Engineer: The target is a PilZ domain-containing protein from Oxalobacteraceae.

Target sequence: MNDVPSAPQKRSGHVTSAARPMPAEPRSFPRKILRCPAIVVLPGASPMRARTLDISLGGLSLMLGEQLRPGQECTVGFEAPLNGKTVRVMGPAKVIYSILSGNDGFRVGLQFVKLDAANSKSVAELMMG

Starting minibinder: LPEYARSPSSLERFMMALLRAILRGDLRRYYRLAREYGFTPSVARAFERHFKAYAERLRRAAQ

Structure prediction before any mutation:
């Protein structure tokens, strides 16, 4: 049975308390803080403004002004600095969670879905940088 | 302060330009803009599908 440290983050009095019933997967990719402009597009809808919060090889969390539903498909794009220039990443994603977060809207976790080689490389470079 | 709350990013401006091209039916402009911004072909095709679906919803709602 794998040990699951269900969130080494802020269990001491924050909303991240260990009330979650599902097993966490701490073996997921490491996350790196990333605060960049982003756009989320749902099928058949206009682009939504967002900002990133963190990134990993497998996904992205961000703030949105609207709640999304787990399982919802979308395409995400963002711009991030790397080595004095701007790297752009675009690709399909799936909503993993959407949580009301203070007065700024919703914290949304996305899982990348089959990024093309160029965008996968860009994500990998951001994680290495 | 959240960057998206202040002003449109270059990404947002390009996405709106892409959407406007689709709304006008101007696919040549759409793909030129996508290439200039740096979209790969697969990303450009994905956004084309999304924006065309949106354009169709708008036309149906106007009827």

Analyst: All structures and effects on binding described here are computed predictions, not laboratory measurements.

Engineer: What does the binder substitution Y37D do?

Analyst: It is predicted to be harmful. Tyr37, in helix 2, hydrogen-bonds to the target's Glu79 and Arg88 and lies against its Met90. The mutant cannot be placed reliably, perhaps because aspartate lacks the ring's reach and brings negative charge toward Glu79.

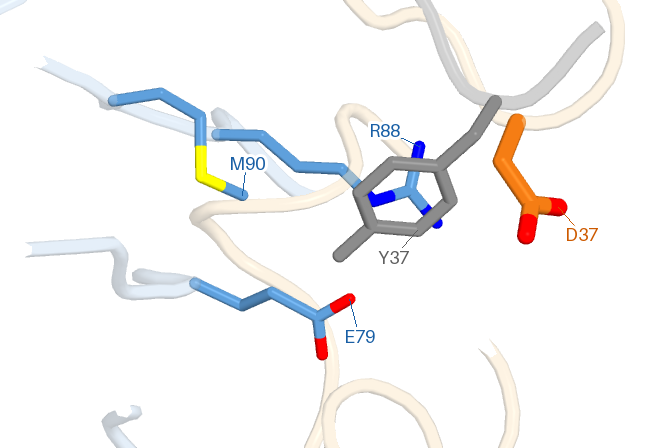
Y37D overlaid on the parent pose, with the old side chain gray, the new one orange, and target Glu79, Arg88 and Met90 blue. In every panel, a dashed line is a polar contact in that particular model; the text counts only contacts that most of the models share.

Engineer: What about F51Y, in helix 3?

Analyst: It ranks worse than the parent sequence. Binder Phe51 rests against the target's Val41 and Pro47, and with tyrosine the binding mode becomes uncertain. A hydroxyl probably suits this nonpolar patch poorly.

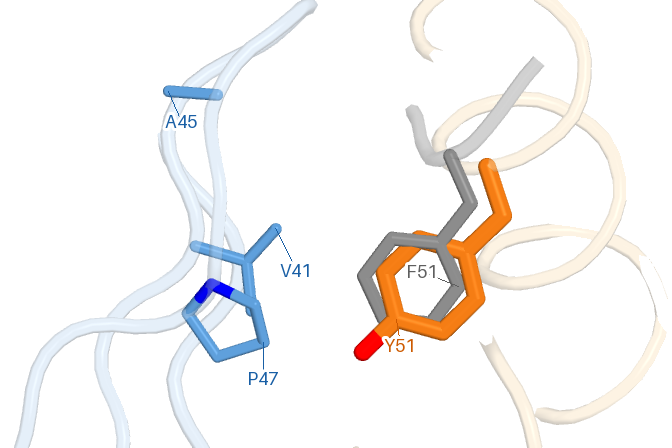
F51Y beside target Val41, Ala45 and Pro47.

Engineer: And F39Y, in the loop after helix 2?

Analyst: Predicted binding is reduced. Binder Phe39 leans on the target's Met90, while the mutant has no dependable placement. The added hydroxyl may be too polar or too bulky beside methionine.

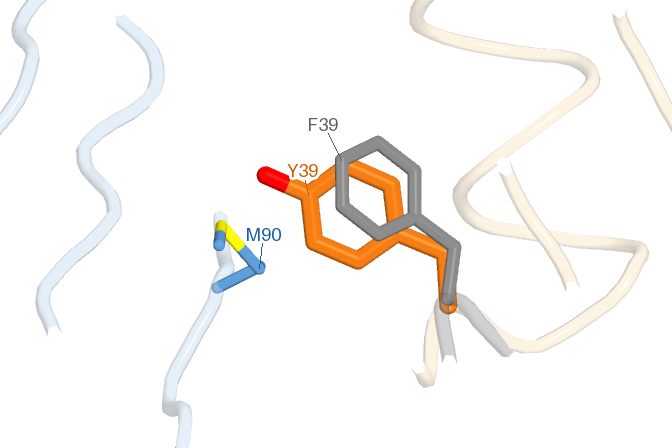
F39Y overlaid on the parent pose near target Met90.

Engineer: How does S10E fare?

Analyst: The predicted effect is negative. Ser10, in binder helix 1, hydrogen-bonds to the target's Glu79. The mutant's contacts are uncertain, but repulsion between neighbouring glutamates is a plausible cause.

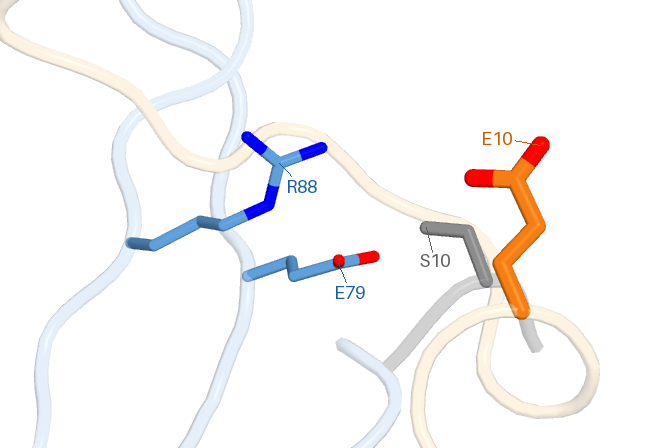
S10E overlaid on the parent pose near target Glu79 and Arg88.

Engineer: What happens with A53T?

Analyst: It is predicted to impair binding. Ala53, in binder helix 3, only grazes the target's Gly44, yet threonine leaves the complex poorly defined. So faint a contact does not readily explain the result.

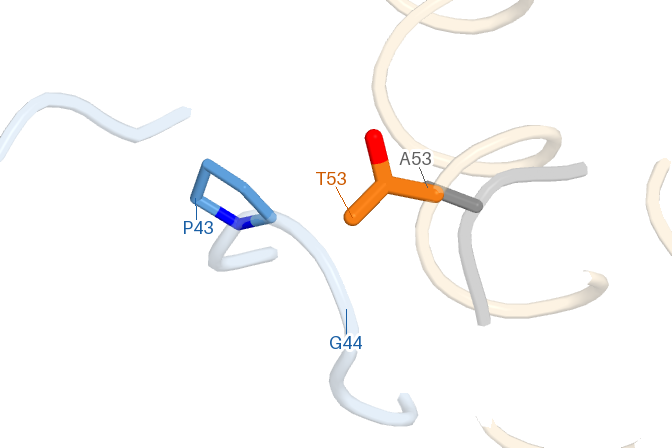
A53T beside target Pro43 and Gly44.

Engineer: And Y4H, near the binder's N-terminus?

Analyst: Predicted binding is essentially unchanged. Loop residue Tyr4 makes a backbone hydrogen bond to the target's Arg49 and lies along its Arg49, Ala50 and Arg51. Histidine keeps no consistent contact, suggesting those interactions are dispensable. The parent sequence stays.

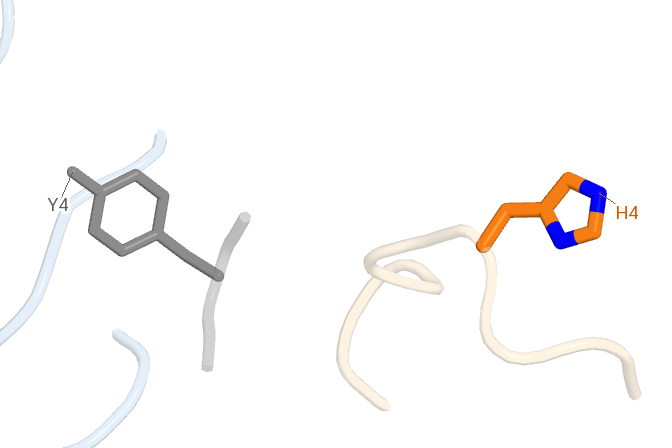
Y4H, with the parent binder overlaid on the new pose.

Engineer: What does T40N do?

Analyst: This mutant ranks worse. Thr40, in the binder loop before helix 3, touches and hydrogen-bonds to the target's Asp116. With asparagine no reliable arrangement emerges. Its amide can also donate hydrogen bonds, but perhaps not with the geometry needed here.

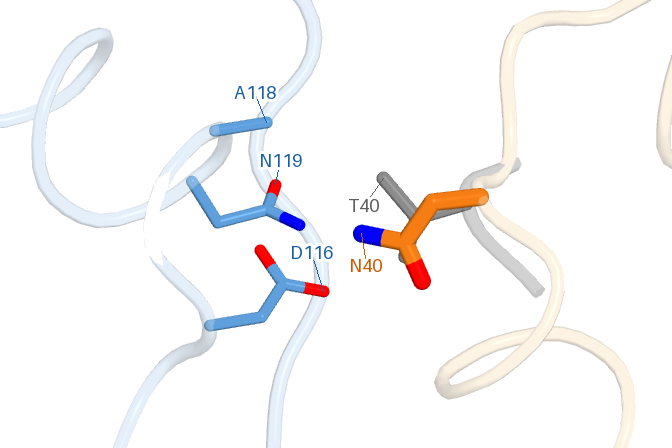
T40N overlaid on the parent pose near target Asp116, Ala118 and Asn119.

Engineer: How about F51I?

Analyst: It is predicted to be harmful. The ring that meets the target's Val41 and Pro47 is gone, and the binder's position becomes doubtful. Since tyrosine also ranks worse, the site seems to prefer a side chain both flat and nonpolar.

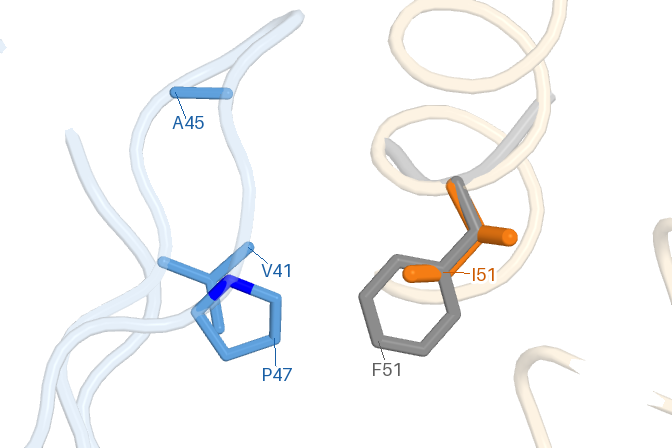
F51I beside target Val41, Ala45 and Pro47.

Engineer: And Y4E?

Analyst: It is predicted to be harmless, with no gain either, so the parent sequence stands. Like histidine, glutamate gives up tyrosine's hold on the target around Arg49, again suggesting that binder position 4 contributes little.

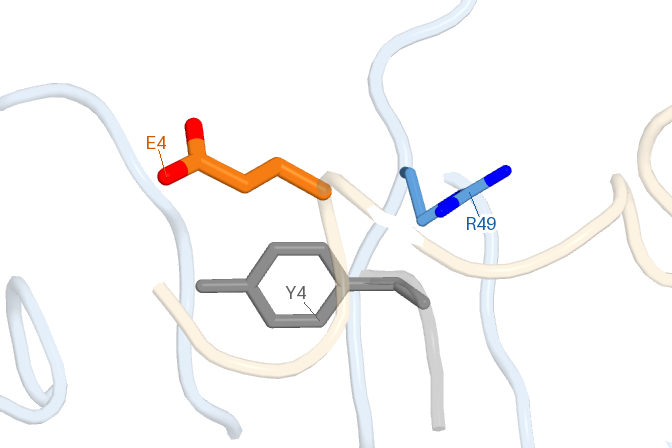
Y4E near target Arg49, with the parent binder overlaid on the new pose.

Engineer: What is the effect of H50L?

Analyst: Predicted binding is reduced. His50, in binder helix 3, sits against the target's Val41 and Pro43 and hydrogen-bonds to its Thr75. The mutant's placement is unresolved. Leucine could offer nonpolar contact but cannot copy the ring's shape or polarity.

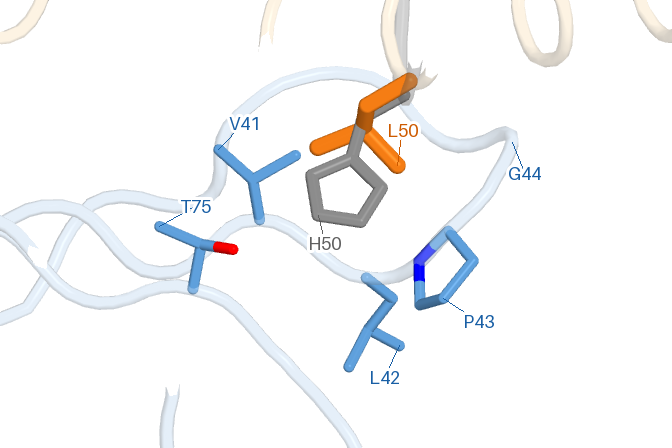
H50L overlaid on the parent pose near target Val41, Pro43 and Thr75.

Engineer: And V43N, in the same helix?

Analyst: The predicted effect is negative. Binder Val43 contacts the target's Met90, and asparagine yields no trustworthy complex. A polar amide is probably a poor partner for that greasy side chain.

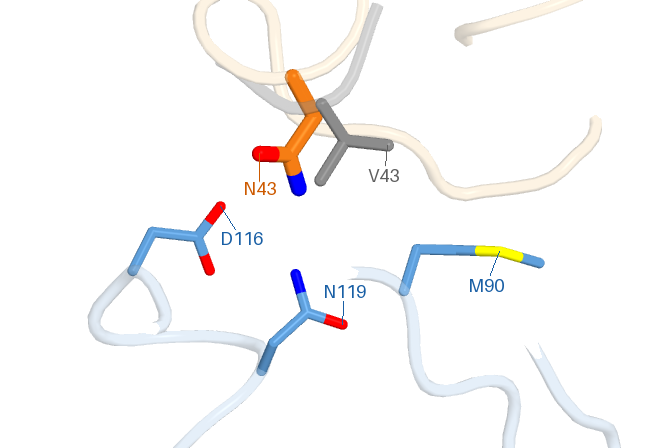
V43N overlaid on the parent pose near target Met90, Asp116 and Asn119.

Engineer: How does Y54F compare?

Analyst: It ranks worse. Tyr54, in binder helix 3, lies along the target loop of Gly44, Ala45 and Ser46. Without the hydroxyl the docking is uncertain. Tyrosine shows no hydrogen bond to the target here, so the contacts leave the reason open.

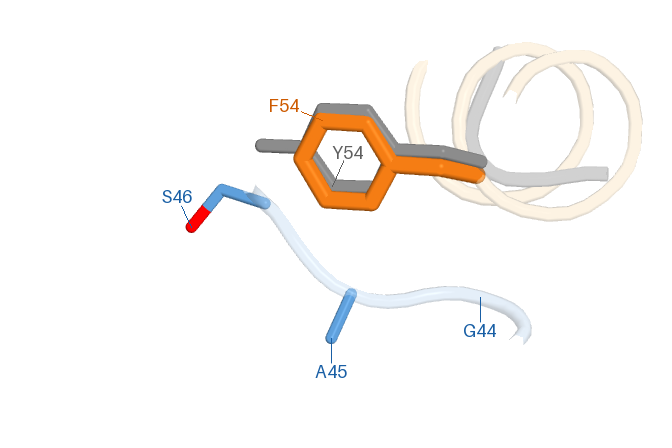
Y54F beside target Gly44, Ala45 and Ser46.

Engineer: What about S10K?

Analyst: It is predicted to improve binding and becomes the parent sequence. Serine's hydrogen bond to target Glu79 disappears, and lysine finds no lasting partner. Binder Tyr37 also loses contact with target Met90, while binder Arg6 approaches the like-charged target Arg49. These contacts do not explain the gain, though longer-range attraction to Glu79 would fit glutamate's opposite effect.

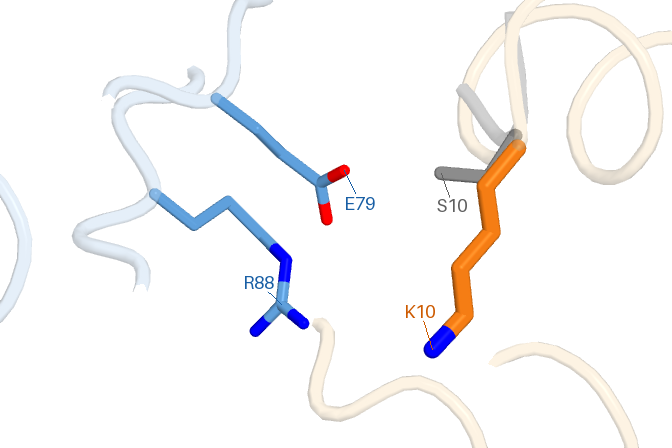
S10K beside target Glu79 and Arg88.

Engineer: With Lys10 in place, what does H50L do?

Analyst: It ranks far worse than the new parent sequence. Here binder His50 adds a backbone-to-backbone hydrogen bond with target Gly44 to its contacts with Val41, Pro43 and Thr75. Leucine again leaves the complex ill-defined, suggesting that histidine's fit matters in both backgrounds.

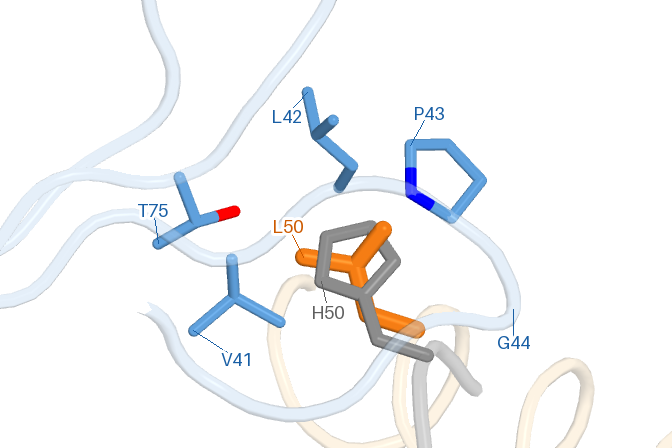
H50L beside target Val41, Pro43, Gly44 and Thr75.

Engineer: And K10R?

Analyst: Predicted binding is improved, and the substitution is carried forward. Where lysine has no stable contact, arginine forms a salt bridge with target Glu79, plausibly thanks to its longer reach and broad charged tip. Binder Glu3 also gains a salt bridge with target Arg51, and binder Tyr4 a backbone hydrogen bond to target Arg49.

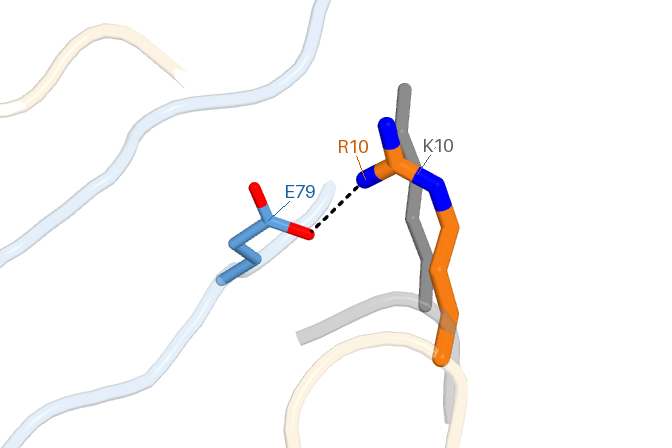
K10R beside target Glu79.

Engineer: How does A46I fare?

Analyst: It is predicted to be helpful and joins the parent sequence. Ala46, in binder helix 3, hardly reaches the target's Thr75, whereas isoleucine settles against both Thr75 and Pro92. Filling that space seems to outweigh the loss of binder His50's backbone hydrogen bond with target Gly44.

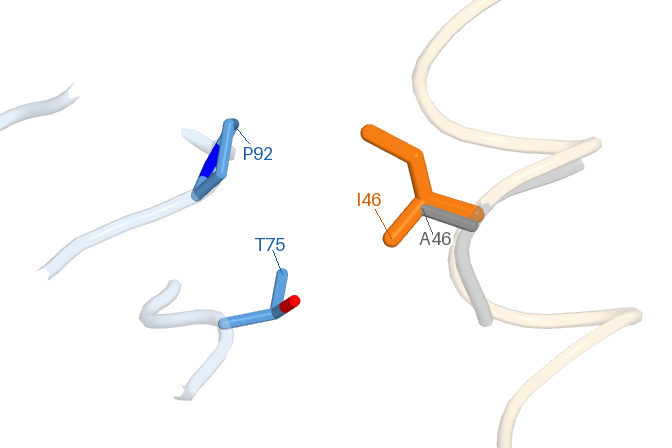
A46I beside target Thr75 and Pro92.

Engineer: What happens with R6A?

Analyst: It ranks about the same, so binder Arg6 stays. This loop arginine touches the target's Arg49 and hydrogen-bonds to the backbone of its Ala50. Alanine retains only a backbone hydrogen bond to Arg49, and binder Glu12 stops packing against that residue. Relief of repulsion between the arginines may offset those losses.

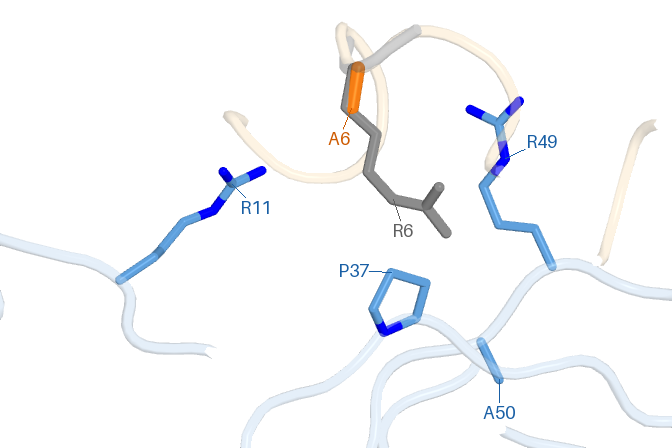
R6A beside target Arg11, Pro37, Arg49 and Ala50.

Engineer: And F39I?

Analyst: The predicted effect is positive, and the substitution is kept. Isoleucine contacts the target's Met90, as phenylalanine does. Elsewhere, binder Leu11 loses contact with Met90, binder Phe47 with target Ile39, and binder His50 drops its hydrogen bond to target Thr75. The contacts offer no clear explanation, but a compact nonpolar side chain may fit best, consistent with tyrosine ranking worse.

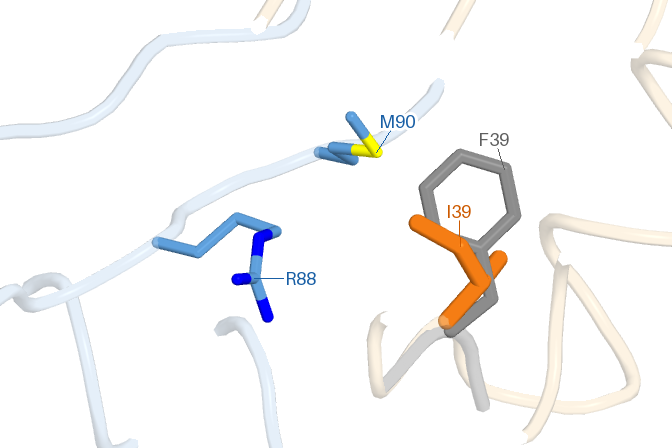
F39I beside target Arg88 and Met90.

Engineer: Which design ranks best overall?

Analyst: The one carrying S10R+F39I+A46I. It ranks far better than the start, and its interface is predicted with confidence.

Its sequence: LPEYARSPSRLERFMMALLRAILRGDLRRYYRLAREYGITPSVARIFERHFKAYAERLRRAAQ

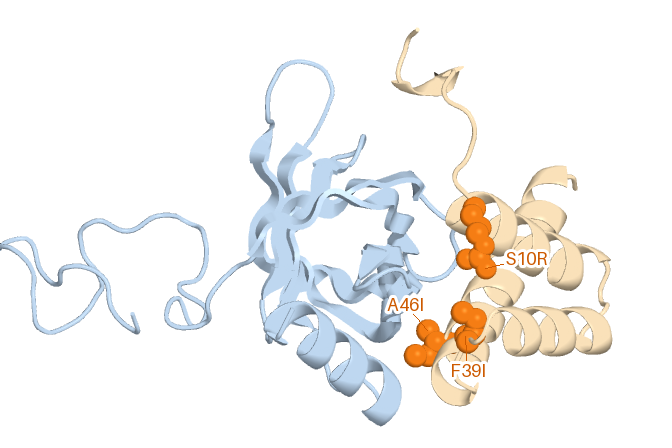
The final complex, with the target pale blue, the binder pale orange and the side chains of S10R+F39I+A46I as orange spheres.

Engineer: What does this target want from a binder?

Analyst: The predictions favor nonpolar cover for the target's strands. Binder Ile39 and Val43 meet target Met90, binder Ile46 reaches target Thr75 and Pro92, and binder Phe51 covers target Val41 and the nearby loop's Pro47. The binder's Leu11, Met15 and Phe47 extend this surface, though no mutant tests them.

Around that core, they favor a positive charge at binder position 10, preferably arginine, facing target Glu79. They also favor keeping binder Tyr37 by target Glu79 and Arg88, binder Thr40 by target Asp116, and binder His50 and Tyr54 along the target stretch from Val41 to Ser46. Binder positions 4 and 6 appear tolerant.

The changes to avoid are acidic residues at binder positions 10 and 37, added polarity at 39, 43 and 51, and threonine at 53. Even similar-looking replacements, such as T40N, F51I and Y54F, reduce predicted binding, as does leucine in place of His50, so shape seems to matter alongside charge and polarity.